Design review of a minibinder against a LexA family regulator

The starting design was a 94-residue helical minibinder, modelled against a LexA family transcriptional regulator from Vitreoscilla massiliensis, or possibly one domain of that protein.

Target sequence: MNAVDRAKKALGVTTDLAMAQALGVHATVIGGYKKRESVPLEQCIKIADKTGVDLNWLILGKGIAPDGTSTFTSSDFIKIPVYDIQASAGNGYHNEFEVIIDELWLSPEWVHQQGLYVKDLFCVEVLGDSMAHPPSLIMPKDKVLINRAVIDDDGVFLVRVGAALRLKRLQWLYDGRVTLISDNPIYQPETIDPENMGEAFQVLGHAHSKFGNLL

Starting design: SPLTWEDLKIIALALAADKEDKKKIDKVYDEADDKIDKVYEKYEKGKISEEERKDLINTILAQSAVAVYDILEEKDPIAAALFIAFFIQWGRNR

Predicted structure:
């Protein structure tokens, strides 16, 4: 099925004359498209805007056809490992994220729009309720996308404190200390000096996005 | 931010897996640019209408994008998906 056949399917027509009428062009123009086995980019965009068909499907023959069937494969998505935050702590391996419990499948387009790089991404599933309060409102069982390229800013971060992995709001002080804040106010803030903690404290990455069910 | 046709080439070359694929992508762009130049020459000589010029240019763009996608997809489907996303964004905004 070439691009012209897909365009006819999208327009709900079976003849060149009907296609020409739907596009507002002479029938000889459709003959040219058929000879080249290609629909001009501007016409593809117009067809997609009018019909709601997937532009990837129209141009490439990939993605979701008008009948709802998918031609995407698993290789068309970015796959981000989801780790068990509790099971990943205390492992003797320097890459402390060994227990994968799920995958998050992301569109390359979304990752680009967010300004992210795939090599810097991983995901953790939240266990506790320490951040289950505004402003972050990160609930138990939420999946949190971590960007390991960002480690030295204010905001919500995945940190290691001793053997434990925690999500905390970090607030850096001008003297180099950092305040670890749980957004749930029943948990007390803790101010630490990273120089005094040594290997007992490590910032692992920025909590960029969360994915979870509404209650 | 406005992407250009040349920006898409730079992106495609940056996404390519190796020197072999970069050469193939360069060739696709060289052929596309040559075809585009010939279409404009025909238009300026009065041999084709403005509507025919637009259709032929847009056909070259669509065919070139498919060719680059196929080159990238063979070794890195994620790179191919990124390229086509940039191409579509460019096409909608130009």
């Amino acid at each position: 099925m070439n691009a012209v056949d897909r365009a006819k399917k999208a327009l709900g027509v079976t003849t060149d004359l009907a296609m020409a009428q739907a596009l507002g062009v002479h029938a000889t123009v459709i003959g040219g498209y058929k000879k080249r086995e290609s629909v001009p980019l501007e016409q593809c965009i117009k067809i997609a805007d009018k019909t709601g068909v997937d532009l990837n499907w129209l141009i490439l023959g990939k993605g979701i056809a008008p009948d709802g069937t998918s031609t995407f494969t698993s290789s068309d998505f970015i796959k981000i490992p989801v780790y068990d935050i509790q099971a990943s702590a205390g492992n003797g391996y320097h890459n402390e994220f060994e227990v994968i419990i799920d995958e998050l499948w992301l569109s390359p387009e979304w990752v680009h729009q967010q300004g992210l790089y795939v090599k810097d991404l991983f995901c953790v599933e939240v266990l506790g309720d320490s951040m289950a309060h505004p402003p972050s409102l990160i609930m138990p069982k939420d999946k949190v996308l971590i960007n390991r390229a960002v480690i030295d800013d204010d905001g919500v971060f995945l940190v290691r404190v001793g053997a434990a992995l925690r999500l905390k709001r970090l607030q850096w002080l001008y003297d180099g200390r950092v305040t670890l804040i749980s957004d749930n106010p029943i948990y007390q803030p803790e101010t630490i000096d990273p120089e005094n903690m040594g290997e007992a404290f490590q910032v692992l990455g920025h909590a960029h996005s969360k994915f979870g069910n509404l209650l | 931010s406005p992407l250009t046709w040349e920006d898409l080439k730079i992106i495609a070359l940056a996404l390519a897996a190796d020197k072999e694929d970069k050469k193939k992508i360069d060739k696709v762009y060289d052929e596309a640019d040559d075809k585009i130049d010939k279409v404009y020459e025909k238009y300026e000589k009065g041999k084709i209408s403005e509507e025919e010029r637009k259709d032929l240019i847009n056909t070259i763009l669509a065919q070139s994008a498919v060719a680059v996608y196929d080159i990238l997809e063979e070794k890195d489907p994620i790179a191919a998906a990124l390229f086509i996303a940039f191409f579509i964004q460019w096409g909608r905004n130009r």

The binder sat on the target through its third and fourth helices. Helix 3 ran past the target's loop from Ser38 to Pro40 and the adjoining Leu41 and Glu42. Helix 4 lay across the target's Leu41, Leu55 and Leu60 and also reached Pro108 and His112, while arginines near the binder's C terminus paired with acidic target residues. All structures and binding effects described here were computed, and none was measured.

The first design combined Tyr69Phe with Arg94Glu, and it underperformed the start by a wide margin in silico. Tyr69 had rested on the target's Leu60 and Lys62, and Arg94 had formed a salt bridge with its Glu42. The variant had no reliable predicted placement. Putting an acid opposite Glu42 was a plausible cause, though the loss of the tyrosine hydroxyl may also have mattered.

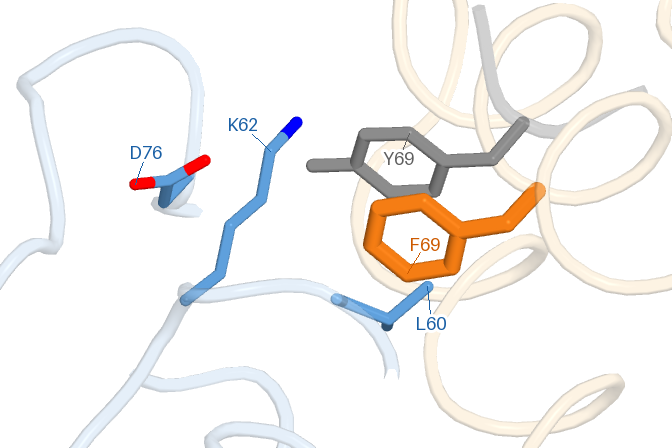
Tyr69Phe beside the target's Leu60, Lys62 and Asp76, with the old side chain in gray, the new one in orange and target residues in blue. These views use one predicted model apiece and draw its polar contacts as dashes; a bond that most other predictions lack is treated as absent in the text.

Asn58Phe with Thr59Trp also badly underperformed the start. In helix 3, Asn58 had nestled against the target's Pro40, Leu41 and Glu42, hydrogen bonding to the backbone of the latter two, whereas Thr59 only grazed the target. No dependable complex emerged, perhaps because two large rings could not fit so close to the target's main chain.

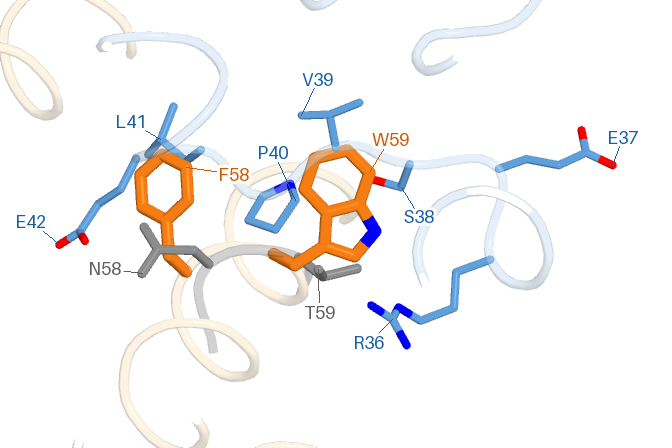
Asn58Phe and Thr59Trp, overlaid on the earlier pose, near target residues Arg36 to Glu42.

Phe87Val, in helix 4, heavily underperformed in silico. The phenylalanine had leaned on the target's Leu41, and with valine the binder's position became uncertain. Valine is also hydrophobic, so its shorter reach or its poorer fit to a helix was the likelier problem.

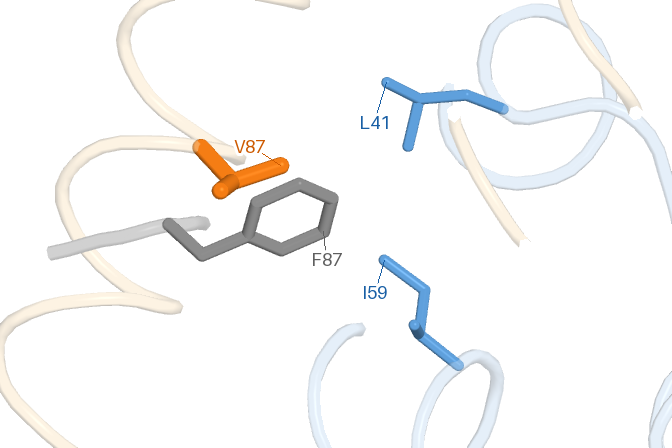
Phe87Val with the target's Leu41 and Ile59.

The pair Ala62Ile and Gly91Ala outperformed the start and became the running best. Both original residues had only skimmed the target near Leu41. Now the binder's Ile62 packed against the target's Leu41 and Ile59, and Ala91 met Leu41 from helix 4. The binder's Ile78 also picked up the target's Phe77. Filling space around Leu41 probably helped, as may the replacement of a helical glycine, but neither mutation was tested alone.

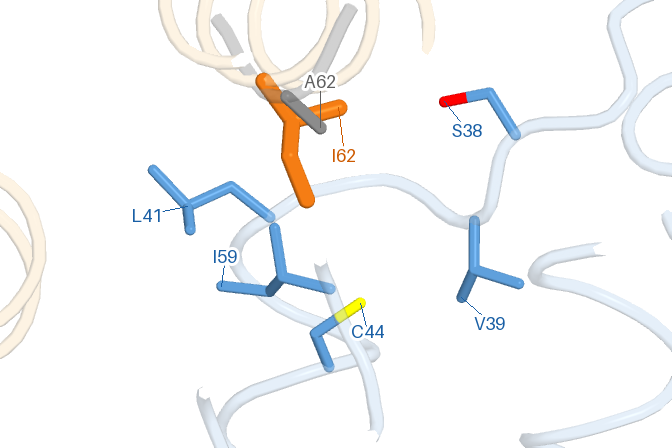
Ala62Ile among the target's Ser38, Val39, Leu41, Cys44 and Ile59.

With Asp55Leu, the design greatly underperformed the running best. Asp55, in helix 3, had been lying against the target's Pro40, and the leucine variant could not be placed with any certainty. That contact alone did not explain the drop, although the nearby Tyr33 and Arg36 of the target might favor a polar neighbor.

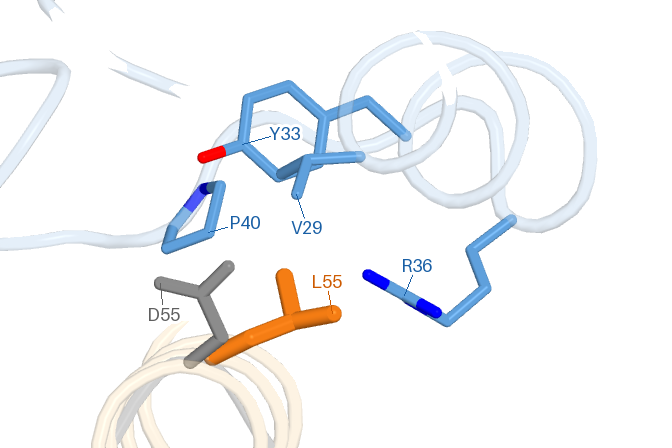
Asp55Leu, overlaid on the earlier pose, near the target's Val29, Tyr33, Arg36 and Pro40.

Asn58Glu underperformed severely in silico. The asparagine's close fit against the target's Pro40, Leu41 and Glu42 gave way to an unresolved binding mode. Glutamate is longer, lacks the amide that can donate a hydrogen bond to backbone, and would bring negative charge near Glu42. Any of these could have contributed.

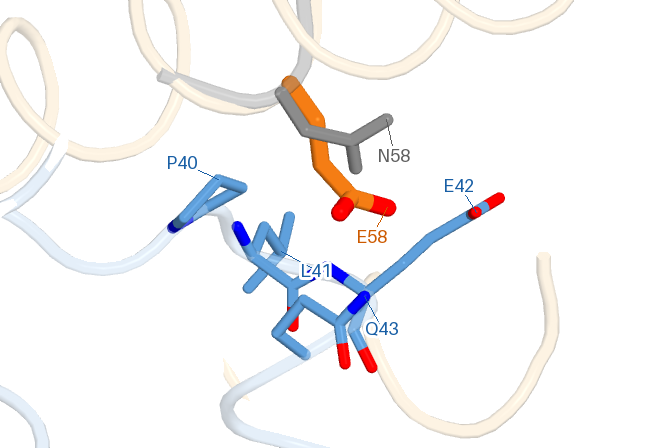
Asn58Glu, overlaid on the earlier pose, beside target residues Pro40 to Gln43.

Arg92Phe, in helix 4, underperformed the running best. The arginine's salt bridge to the target's Asp49 was exchanged for ring contacts with its Ile45 and Leu55. The new hydrophobic packing apparently did not repay the loss of the charge pair.

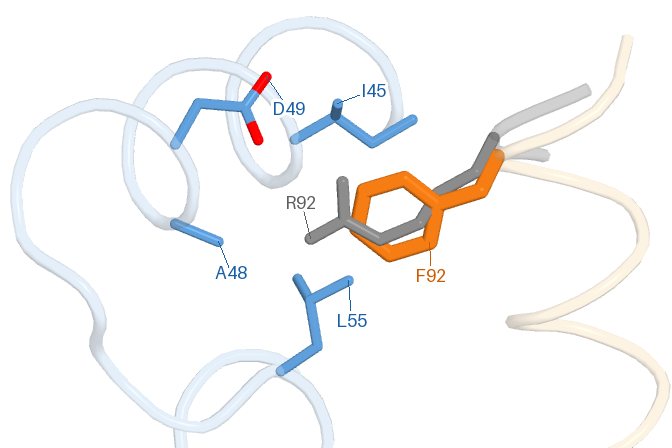
Arg92Phe with the target's Ile45, Ala48, Asp49 and Leu55.

Phe86Tyr outperformed in silico and was carried forward in the running best. Either ring packed against the target's His112, and the only added contact lay elsewhere, between the binder's Ile78 and the target's Asp76. A hydroxyl may suit this fairly polar spot, but no new hydrogen bond appeared, so the contacts left the gain largely unexplained.

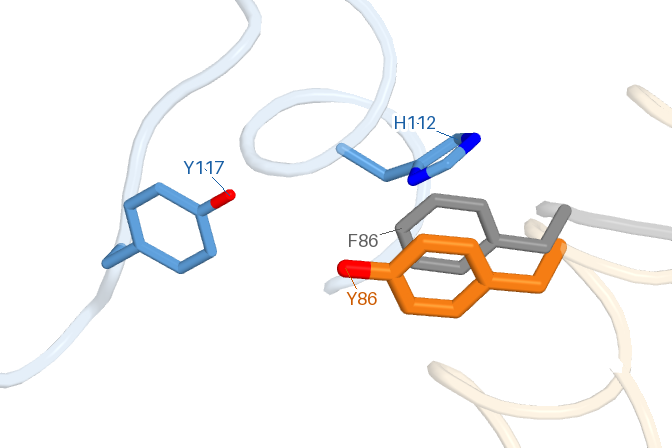
Phe86Tyr near the target's His112 and Tyr117.

Next door, Ala85Arg underperformed the new running best. Ala85 had sat against the target's His112 and made a backbone hydrogen bond to it. The arginine lay against the target's Glu109 instead, without forming a salt bridge. The binder's Gln89 lost its own hydrogen bond to His112, and its Ile78 traded the target's Asp76 for Pro108. The long side chain seemed to disturb the close approach to His112.

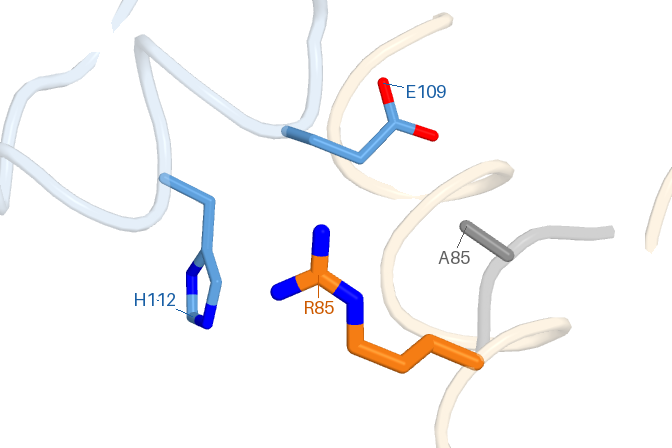
Ala85Arg with the target's Glu109 and His112.

Asn58Val underperformed by a long way in silico. The asparagine's packing and hydrogen bonds along the target's Pro40 to Glu42 had no dependable counterpart in the variant. Since valine is small and uncharged yet fared poorly, as glutamate had, the site probably depended on asparagine's particular shape and amide group.

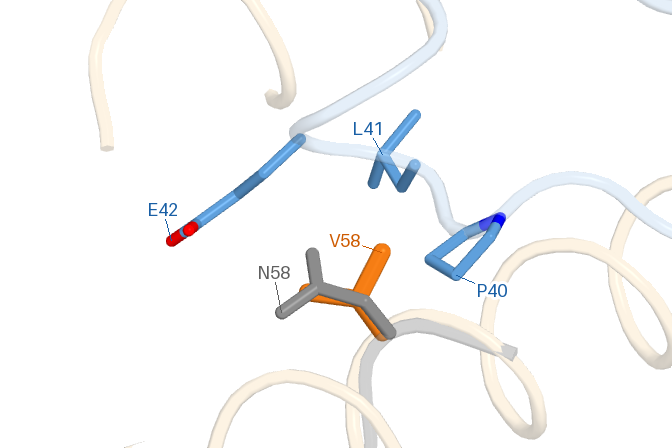
Asn58Val, overlaid on the earlier pose, beside the target's Pro40, Leu41 and Glu42.

Val66Asn, in helix 3, markedly underperformed the running best. Val66 had made only glancing contact with the target's Ile59 and Leu60, yet the variant yielded no trustworthy complex. Such light contact hardly accounted for the result. An amide may have been costly beside that hydrophobic patch, or may have weakened the binder's helix.

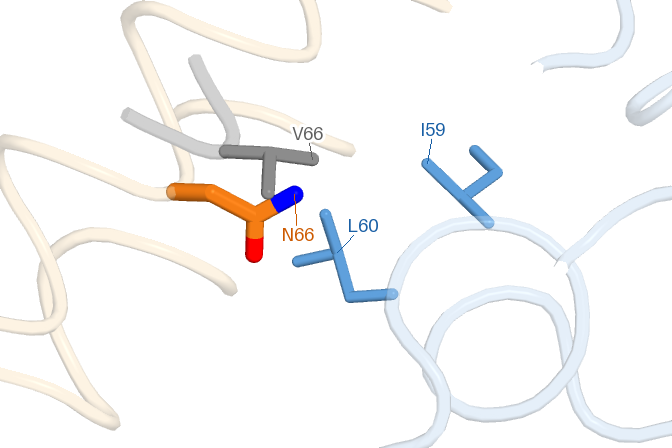
Val66Asn facing the target's Ile59 and Leu60.

Glu73Arg together with Ile84Pro sharply underperformed in silico. Glu73 had been just within reach of the target's Lys62, and Ile84 had packed on its Leu60. The arrangement of the two chains was now in doubt. Proline could have broken helix 4, and arginine could have repelled Lys62, but the two effects were not separated.

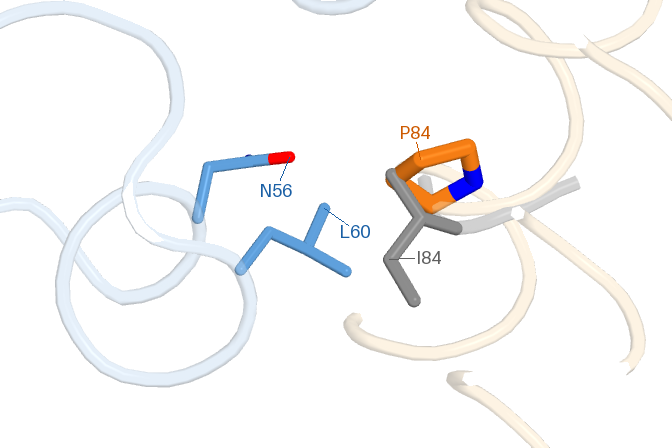
Ile84Pro, overlaid on the earlier pose, near the target's Asn56 and Leu60.

A design carrying Asn58Lys and Ala91Phe underperformed the running best by far. Both original residues had touched the target's Leu41, with Asn58 also hydrogen bonding to the backbone there, and the variant found no settled position. Losing the asparagine may have been enough, so any crowding by Phe91 remained conjecture.

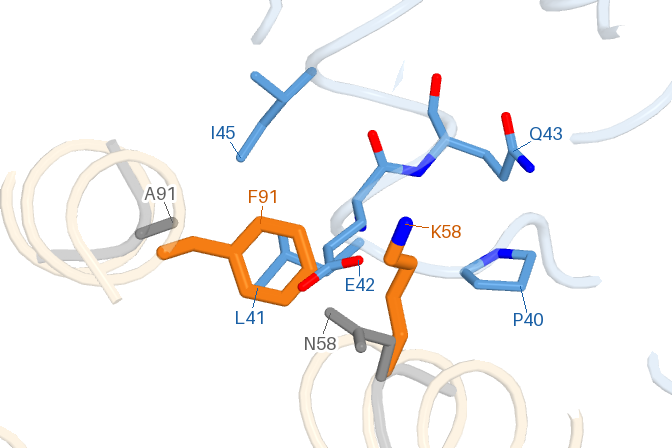
Asn58Lys and Ala91Phe, overlaid on the earlier pose, near the target's Pro40 to Gln43 and Ile45.

Asp55Val with Ala81Ser underperformed substantially in silico. The complex could still be modelled, and Ser81 kept the alanine's contact with the target's Pro108. Val55, however, merely brushed the target's Arg36 and Pro40, where the aspartate had packed on Pro40. This agreed with the leucine result in suggesting that position 55 disfavored hydrophobic residues, though the serine may have shared the blame.

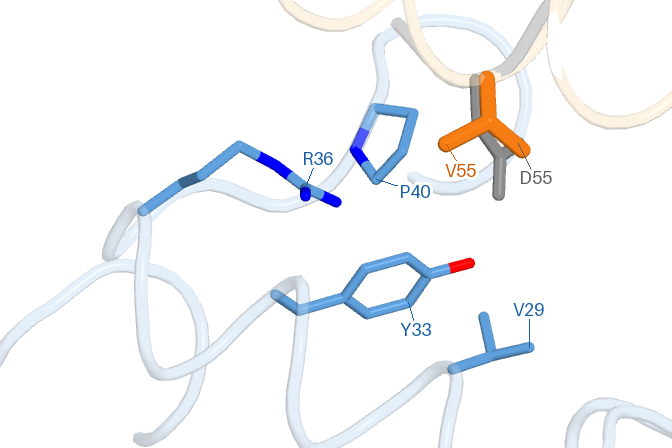
Asp55Val near the target's Val29, Tyr33, Arg36 and Pro40.

Combining Phe87Val with Ile88Val gave a design that greatly underperformed the running best. These helix 4 neighbors had covered the target's Leu41 and Leu55, respectively, and with both shortened no credible placement remained. Phe87Val had already been very damaging alone, so little could be concluded about position 88.

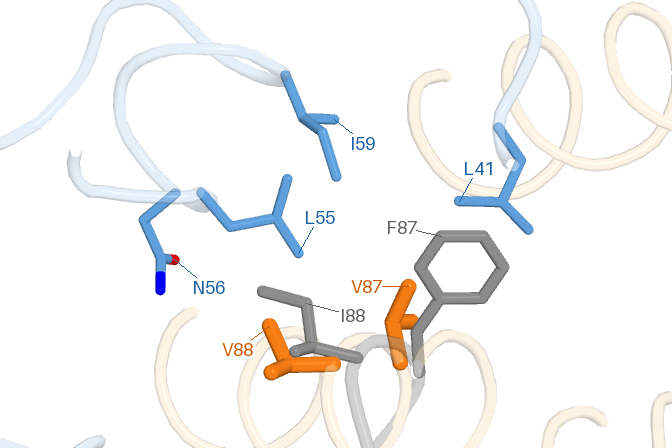
Ile88Val and Phe87Val, overlaid on the earlier pose, with the target's Leu41, Leu55, Asn56 and Ile59.

Ile84Phe outperformed in silico and took over as the running best. Isoleucine had packed only against the target's Leu60, while the ring spread across Asn56, Ile59 and Leu60. The binder's Val66 also settled onto Leu60. The larger side chain appeared to fill spare room over this mostly hydrophobic target helix.

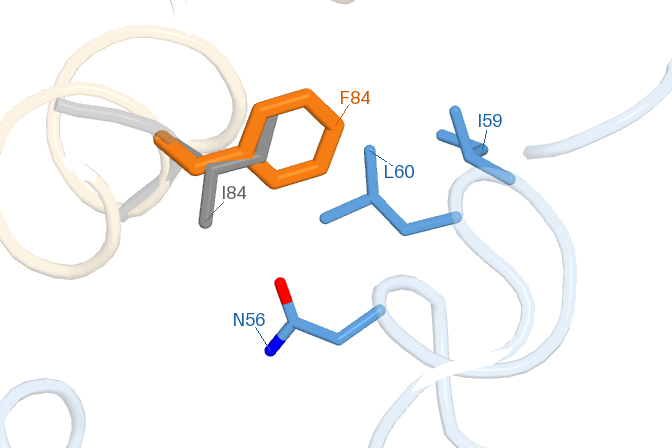
Ile84Phe against the target's Asn56, Ile59 and Leu60.

Phe84Val with Arg92Ala drastically underperformed that design. The mutations removed both the ring covering the target's Asn56, Ile59 and Leu60 and the arginine paired with its Asp49, and the prediction gave no reliable complex. Earlier single mutations suggested that both losses mattered, though their shares were unknown.

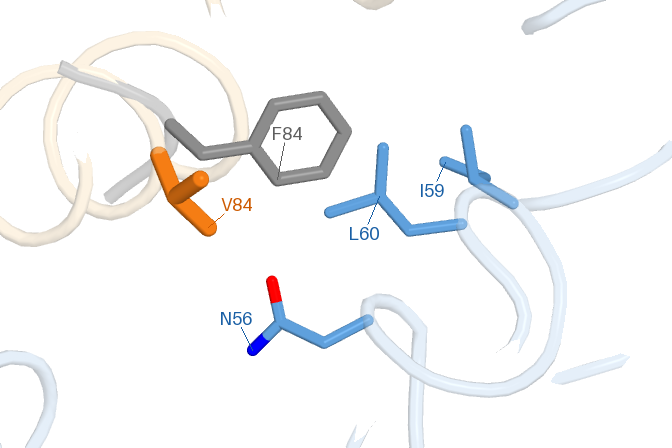
Phe84Val, overlaid on the earlier pose, with the target's Asn56, Ile59 and Leu60.

Asn58Asp with Phe84Tyr also heavily underperformed in silico. Asn58 had gripped the target's backbone at Leu41 and Glu42, and Phe84 had covered Asn56, Ile59 and Leu60, but the variant's position was unclear. Aspartate keeps asparagine's shape while losing its side-chain hydrogen bond donor, and tyrosine might have buried a hydroxyl. Either could have been responsible.

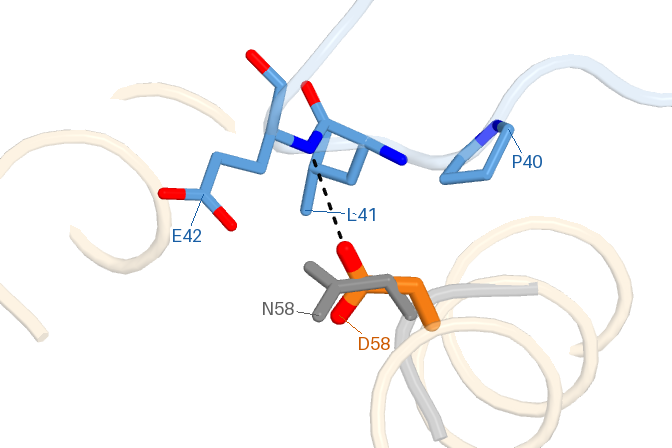
Asn58Asp beside the target's Pro40, Leu41 and Glu42.

The best design overall carried Ala62Ile, Ile84Phe, Phe86Tyr and Gly91Ala. It far outperformed the start in silico, and its interface was predicted with confidence.

Final design: SPLTWEDLKIIALALAADKEDKKKIDKVYDEADDKIDKVYEKYEKGKISEEERKDLINTILIQSAVAVYDILEEKDPIAAALFFAYFIQWARNR

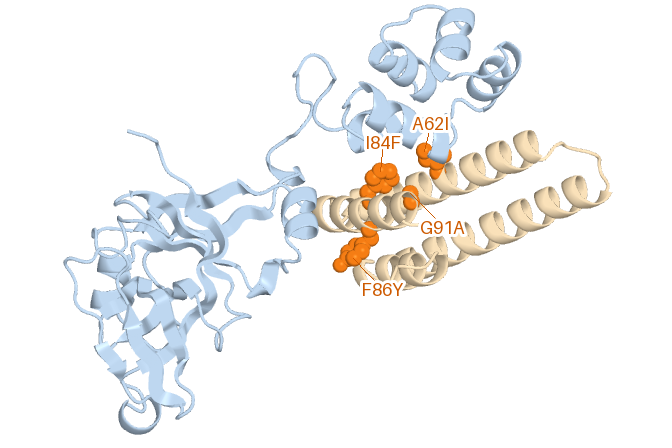
The final complex, with the target in pale blue, the binder in pale orange and side chains that differ from the start as orange spheres.

The predictions favored close hydrophobic coverage of the target's Leu41, Leu55, Ile59 and Leu60. On the binder, that meant phenylalanines at 84 and 87, a nonpolar residue such as valine at 66, and Ile62 and Ala91 as a pair, with Ile88 on Leu55. Near the target's His112, they favored a small residue at 85 and tyrosine over phenylalanine at 86.

Among the polar positions, the predictions favored Asn58 against the target's backbone at Leu41 and Glu42, where every design with a replacement fared far worse. They also favored Asp55 by Pro40 and Arg92 opposite Asp49. The final salt bridges from the binder's Arg94 to Glu42 and its Glu73 to Lys62 looked worth keeping, though neither was tested alone. On this computed evidence, the changes to avoid were shrinking the central aromatics, making position 66 polar, putting a long side chain at 85, and trading the polar anchors for hydrophobic residues.